Our starting design is a nanobody set against a bacterial carrier domain-containing protein, which it meets with all three CDR loops and part of its framework. Every structure and outcome here is computed, and none comes from a measurement.

Target: MTEQEIFAVLRRHLLDVLPELDESRIQLDRSMKDLGANSIDRMDVVIGVQDELGVNVPTSAMKDVHDLRSLVVALQAHS

Starting binder: QVQLQESGGGLVQPGGSLRLSCAASGTTSTINLGGWYRQAPGKERELVASIFSSGSTHYAESVEGRFTISRDNVKNTLYLQMNSLKPEDTAMYYCRDYIDESWGQGTQVTVSS

A model of the two together, with the target as the first chain:
């Protein structure tokens, strides 16, 4: 899948978990924490996206994730 | 609405083992995308393990190699096998159904010498 396709899936999950989030704030240089996601929200998003994409990102690779761009790259690298 | 009931917690010595169970009931009771979280006093609830719809699994680094998540679709039950337990594993353990976005009530695990 392309990065654009993965980001579209990620955007949908973010809005599902944080329904009051302004869609215009969902930019690749933002983190889920910046968007108002607590630790449970962030895990719900990550697990939901991984399940939908059929991807399983190792815990070690998740340590390098600090914004939506790095999350998309990690998801793509393990797809 | 899915109802989740955890069981299997208790007091064990370091190095011991416990098996946690999470029984799902209700109209749609199958846990296809599920996980186990834990919360120690004064700390945030943290992910321990998850199991995906495909059956593949993911673990927190602190428990990898010691804990095993599994699912029995016939019994509608999620399990967490915990081996080589350490005092650091002491926490309330919660089951989560990610599709229904529900939590169980929790089961206490205490690892003490």

Residues are numbered sequentially along each chain, not by an antibody scheme. The binder's L33, L47, F52 and Y98 gather around I47 on a target helix, while its Y37 and W103 rest on target I40. Binder S53, T57, H58 and Y59 make hydrogen bonds, and two salt bridges join binder R96 to target D44 and binder E61 to target K63. Each step mutates the reference, meaning the best design so far.

## Step 1: T57→N

Q: Should the T57→N variant bind the target worse than the reference?

A: Yes, it is predicted to bind worse. This CDR2 position hydrogen-bonds to target N56 through its backbone, with either side chain. Binder H58 gains contacts with target N56 and P58, but binder F52 leaves target I47, a loss of hydrophobic packing that may outweigh those gains.

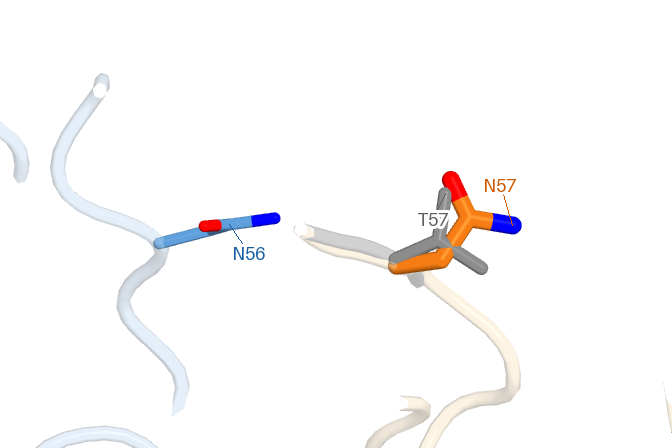
T57→N beside target N56, with the old side chain gray, the new one orange and the target's residues blue. The close-ups each come from a single predicted structure, whose polar contacts are dashed; a bond that most other predictions lack is treated as absent in the text.

## Step 2: H58→L

Q: Does H58→L reduce the binder's affinity?

A: Yes, predicted affinity falls sharply. In CDR2, H58 hydrogen-bonds to target T59, which a leucine side chain cannot do. That bond may matter in this design, but the variant has no reliably modelled position, so the cause is uncertain.

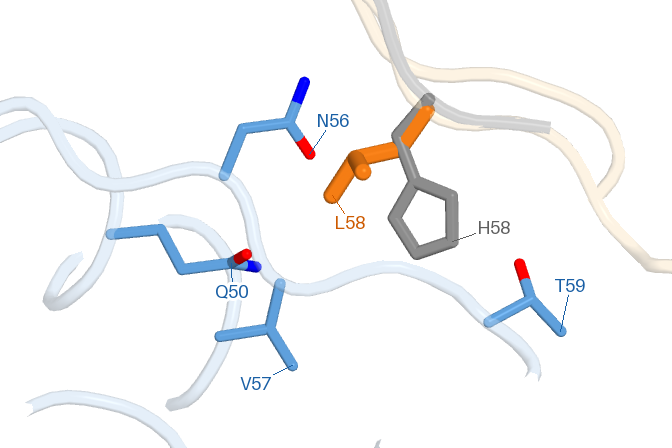
H58→L laid onto the earlier pose, with target Q50, N56, V57 and T59.

## Step 3: F52→S

Q: Does the F52→S variant bind more tightly than the reference?

A: No, modelled binding is far weaker. The CDR2 phenylalanine lies across target I47, Q50, D51 and N56. With serine, no convincing complex emerges, plausibly because so small and polar a residue cannot cover that surface.

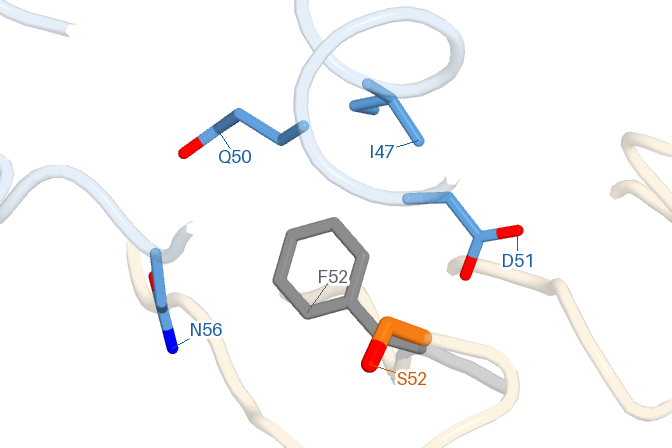
F52→S laid onto the earlier pose, with target I47, Q50, D51 and N56.

## Step 4: F52→H

Q: Is F52→H likely to make the binder stickier?

A: No, it is expected to be much less sticky, and its placement becomes uncertain. Histidine keeps a flat ring, but a smaller and more polar one. The patch around target I47 seems to need more hydrophobic surface than it offers.

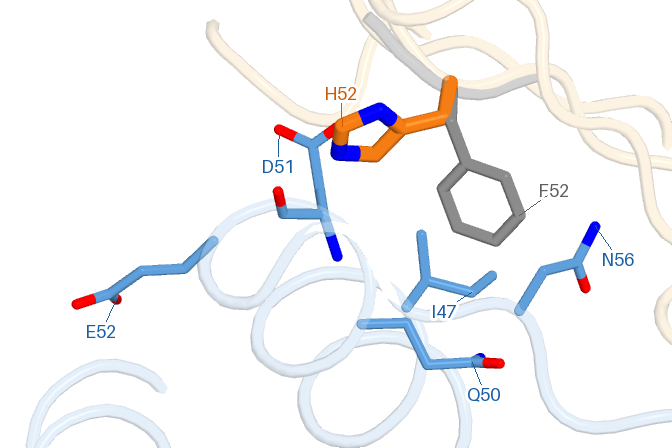
F52→H laid onto the earlier pose, with target I47, Q50, D51, E52 and N56.

## Step 5: F52→N

Q: Should we expect F52→N to leave binding intact, or change it?

A: Change it, and much for the worse in the prediction. Again the binder finds no dependable fit. An amide could in principle hydrogen-bond to target Q50 or D51, but that apparently cannot replace the packing of a phenyl ring.

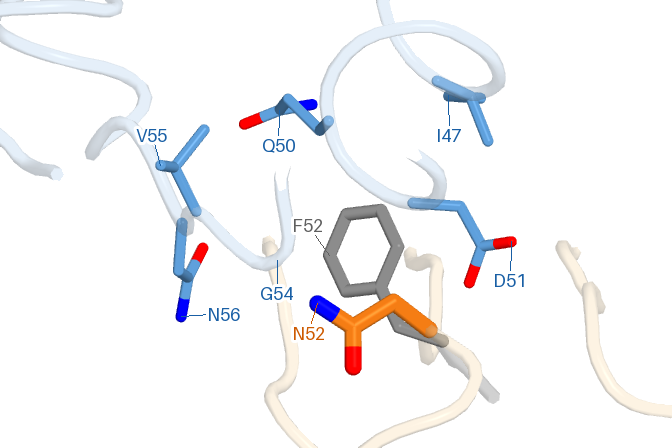
F52→N among target I47, Q50, D51 and N56.

## Step 6: S56→P

Q: For binding, is S56→P an improvement or a regression?

A: A large predicted regression. Binder S56 only grazes target N56, so lost contact hardly explains why the variant cannot be placed reliably. Proline restricts the backbone and may distort CDR2, where neighbouring residues hold the target.

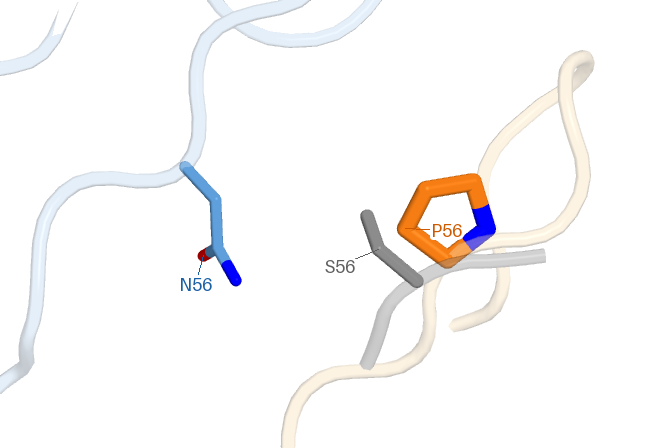
The binder's S56→P beside target N56.

## Step 7: G34→M

Q: Should the G34→M variant bind worse than the reference?

A: No, it is predicted to bind better, and it becomes the reference. Neither glycine nor methionine at this CDR1 position touches the target consistently, yet binder S56 and H58 both gain hydrogen bonds to target N56. The effect looks indirect: methionine may fill space within the binder and help position CDR2.

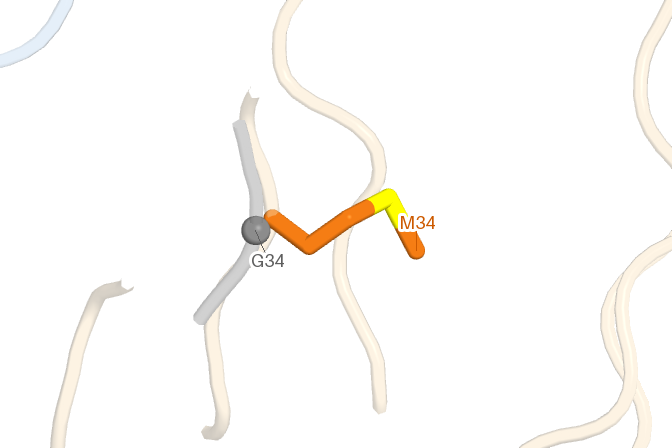
G34→M, with no target residue close enough to be drawn.

## Step 8: S56→N

Q: Does S56→N reduce affinity for the target?

A: Yes, computed affinity drops steeply. Binder S56 now hydrogen-bonds to target N56, whereas asparagine makes no lasting contact. Binder F52, T57 and H58 also lose their hold on that target residue, suggesting that the larger side chain unsettles the local network.

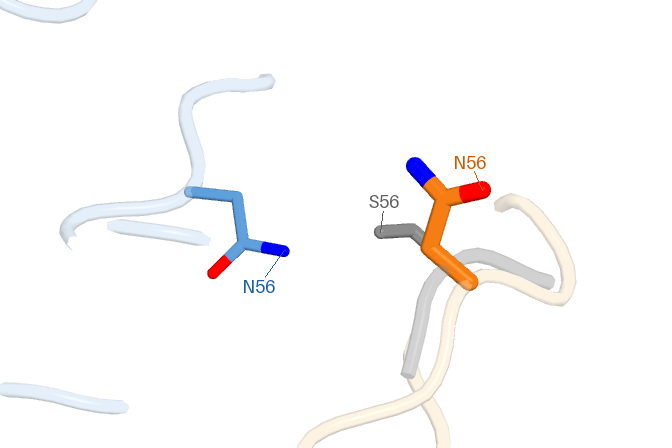
The binder's S56→N beside target N56.

## Step 9: Y98→D

Q: Does the Y98→D variant bind more tightly than the reference?

A: No, predicted binding is far weaker. In CDR3, Y98 rests against target D44 and I47, and the variant gives no trustworthy arrangement. Aspartate removes the ring and would bring a negative charge near target D44, so lost packing and repulsion may both contribute.

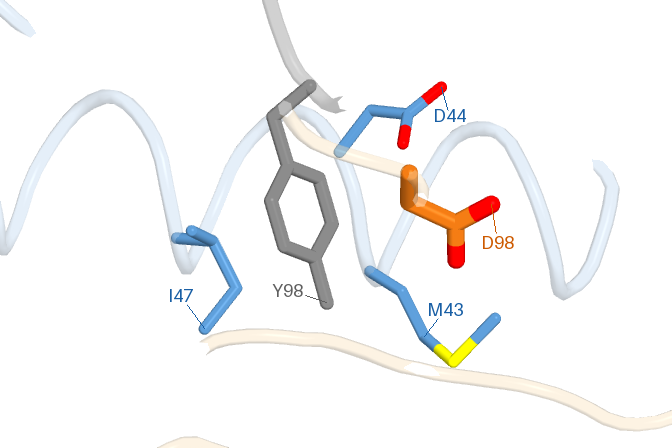
Y98→D with target M43, D44 and I47.

## Step 10: Y98→L

Q: Is Y98→L likely to make the binder stickier?

A: No, it is predicted to be far less sticky, with no well-defined complex. Leucine carries no charge, so repulsion cannot be the whole story at this position. Tyrosine's reach and flat face probably suit target D44 and I47 better than a short, branched chain does.

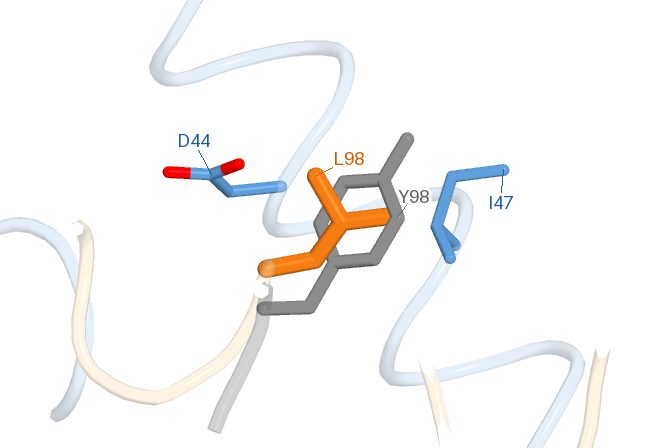
Y98→L laid onto the earlier pose, with target D44 and I47.

## Step 11: L33→K

Q: Should we expect L33→K to leave binding intact, or change it?

A: Change it, with a large predicted loss. In CDR1, L33 sits against target I47 and D51. Lysine might pair with that aspartate, but no reliable fit appears, perhaps because burying a charge beside the isoleucine costs too much.

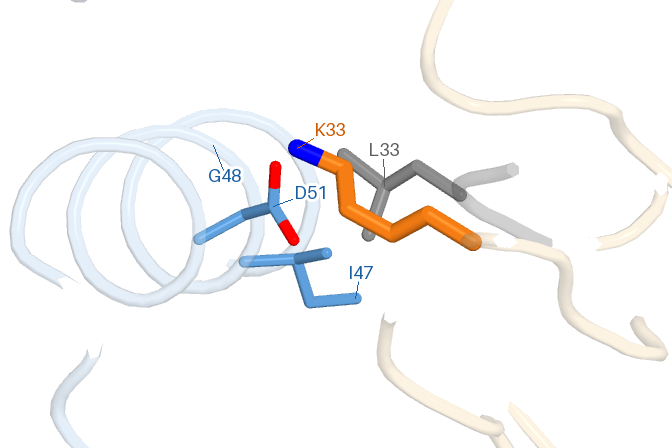
L33→K with target I47, G48 and D51.

## Step 12: S53→F

Q: For binding, is S53→F an improvement or a regression?

A: A severe regression, as modelled. In CDR2, S53 hydrogen-bonds to target D51 through both backbone and side chain. Phenylalanine leaves the binder's position unresolved, possibly because it offers that carboxylate a rigid, nonpolar ring in place of a polar partner.

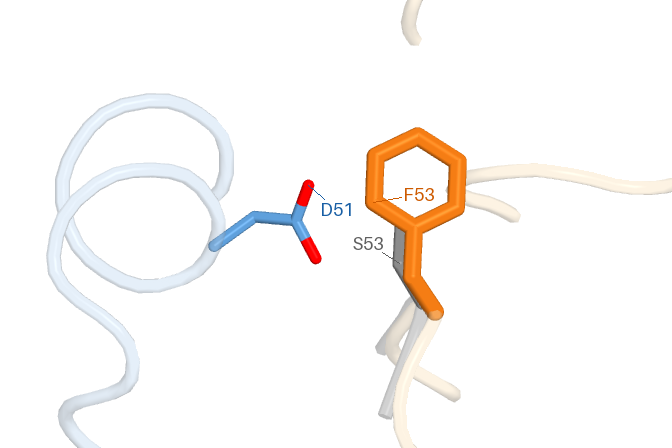
S53→F laid onto the earlier pose, with target D51.

## Step 13: E101→L

Q: Should the E101→L variant bind worse than the reference?

A: Yes, it is predicted to bind far worse. In CDR3, E101 lies near the like charge of target D44, so removing it might seem helpful. Yet leucine yields no credible complex, which the contacts do not explain. The site may prefer a polar side chain.

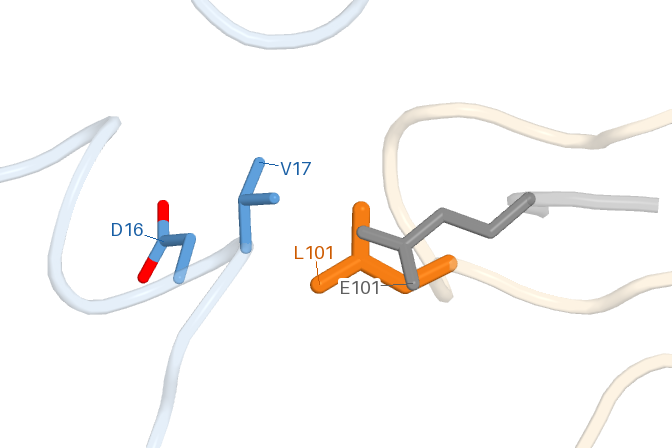
E101→L with target D16 and V17.

## Step 14: H58→L

Q: With M34 now in the binder, does H58→L reduce affinity?

A: No, predicted affinity rises, and this variant becomes the reference. Leucine gives up histidine's hydrogen bonds to target N56 and T59 but still nestles against target P58 and T59, whose ring and methyl group plausibly suit it. Binder F52 and S56 lose contact with target N56, and binder E61 shifts from target T59 to S60.

The same mutation fares far worse in step 2, and the two backgrounds differ only by G34→M. Perhaps methionine steadies CDR2 enough to make histidine's bonds dispensable.

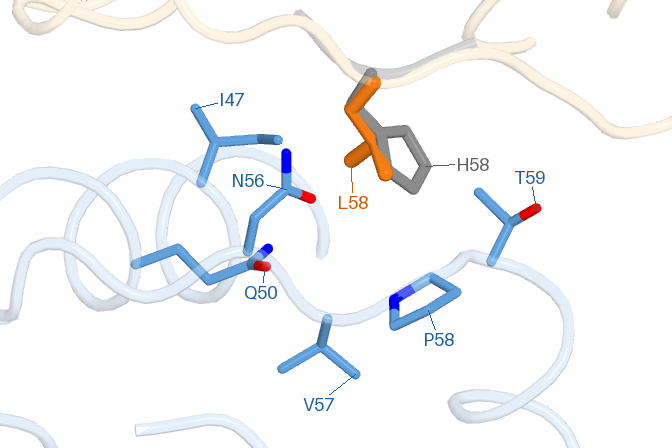
H58→L with target N56, V57, P58 and T59.

## Step 15: L33→F

Q: Does the L33→F variant bind more tightly than the reference?

A: No, modelled binding is weaker. Phenylalanine keeps leucine's contacts with target I47 and D51 and adds target G48, while binder R45 reaches target I40. However, binder Y98 comes away from target D44. The larger ring may crowd its neighbours, so touching more need not mean fitting better.

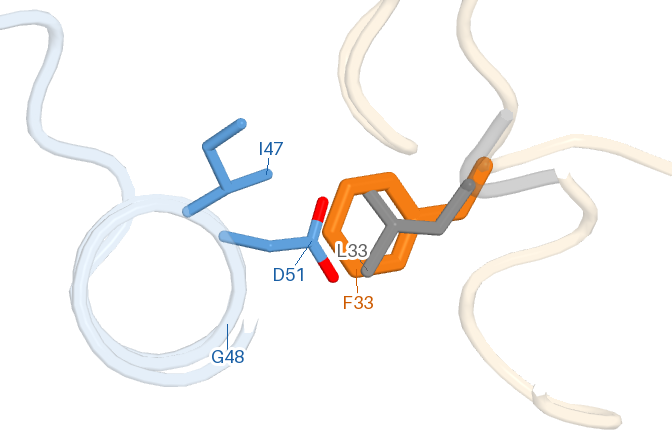
L33→F with target I47, G48 and D51.

## Step 16: Y98→R

Q: Is Y98→R likely to make the binder stickier?

A: No, it is expected to be much less sticky. Arginine stays against target D44 and hydrogen-bonds to its backbone and to target H13, but abandons target I47. Binder Y37, L47 and L58 also lose their packing against target I40, M43 and P58, respectively. The new polar bonds apparently cannot repay the lost hydrophobic contact.

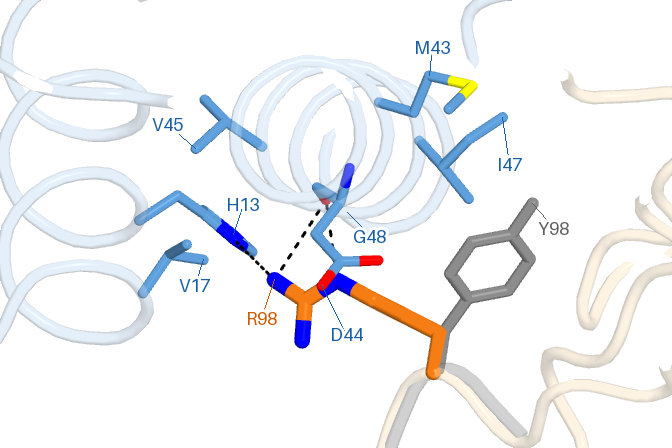
Y98→R with target H13, M43, D44 and I47.

## Step 17: E101→R

Q: Should we expect E101→R to leave binding intact, or change it?

A: Change it, for the better in the prediction, and the mutation joins the reference. Glutamate only brushes target D16. Arginine forms a salt bridge with that residue, hydrogen-bonds to its backbone and lies against both it and target V17. A long, positive side chain seems well matched to this acidic edge.

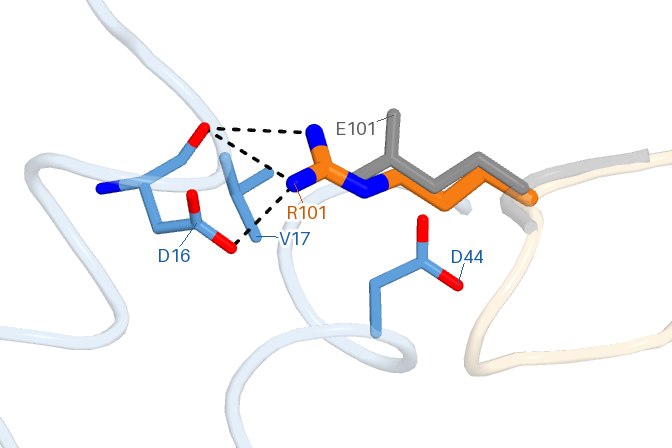
E101→R with target D16, V17 and D44.

## Step 18: S53→K

Q: For binding, is S53→K an improvement or a regression?

A: Neither; it is predicted to perform about on par, so serine stays. Lysine keeps the backbone bond to target D51 and trades the hydroxyl's bond for a salt bridge and packing, while binder Y98 loses contact with target D44. Unlike phenylalanine, lysine offers the carboxylate a partner, which may be why it is tolerated.

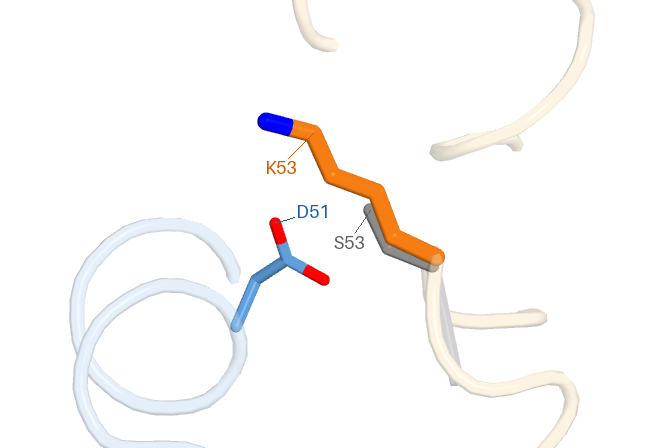
S53→K beside target D51.

## Step 19: F52→D

Q: Should the F52→D variant bind worse than the reference?

A: Yes, it is predicted to bind far worse. Phenylalanine covers target I47, Q50 and D51, whereas aspartate meets target T59 and hydrogen-bonds to its backbone. The binder shifts, gaining contacts with target S39 and I40, while its L33 leaves target D51 and its Y37 and L47 leave target M43. Losing the ring is the likely cause, perhaps compounded by repulsion from target D51.

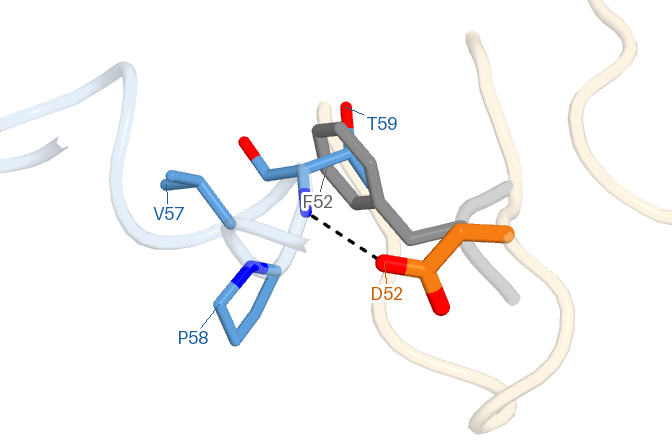
F52→D with the old binder laid onto the new pose, beside target V57, P58 and T59.

## The final design

The best design is G34→M + H58→L + E101→R. It is predicted to bind far better than the start, and its interface is modelled with confidence.

Final binder: QVQLQESGGGLVQPGGSLRLSCAASGTTSTINLMGWYRQAPGKERELVASIFSSGSTLYAESVEGRFTISRDNVKNTLYLQMNSLKPEDTAMYYCRDYIDRSWGQGTQVTVSS

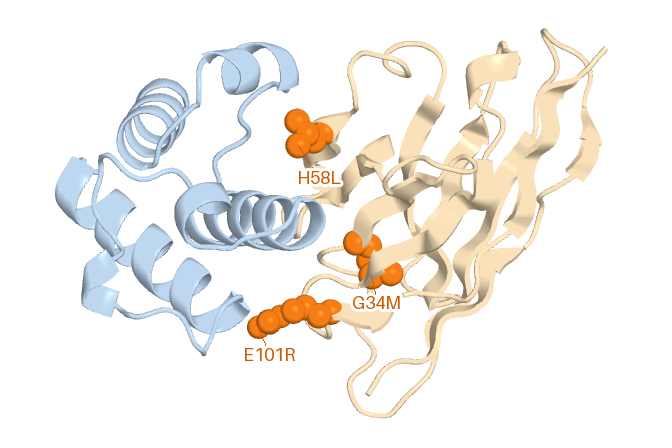
The whole final complex, with the target pale blue, the binder pale orange and the side chains that differ from the start as orange spheres.

## What this target wants

The predictions favor hydrophobic cover for target I40, M43 and I47, supplied by binder L33, Y37, L47, F52, Y98 and W103. Among the residues tried, they prefer phenylalanine at 52, tyrosine at 98 and the moderate bulk of leucine at 33.

Around that core, they favor partners for the target's charges: binder R96 for D44, R101 for D16, serine or lysine at 53 for D51, and E61 for K63. The backbones of binder T57 and Y59 hold target N56 and T59. Methionine at binder position 34 seems to help indirectly, and leucine at 58 is favored only in its company.

They disfavor small or polar replacements at binder position 52, loss of the ring at 98, lysine or phenylalanine at 33, and the nonpolar residues tried at 53 and 101. They also favor keeping binder S56 and T57, where even modest changes alter contacts elsewhere in CDR2.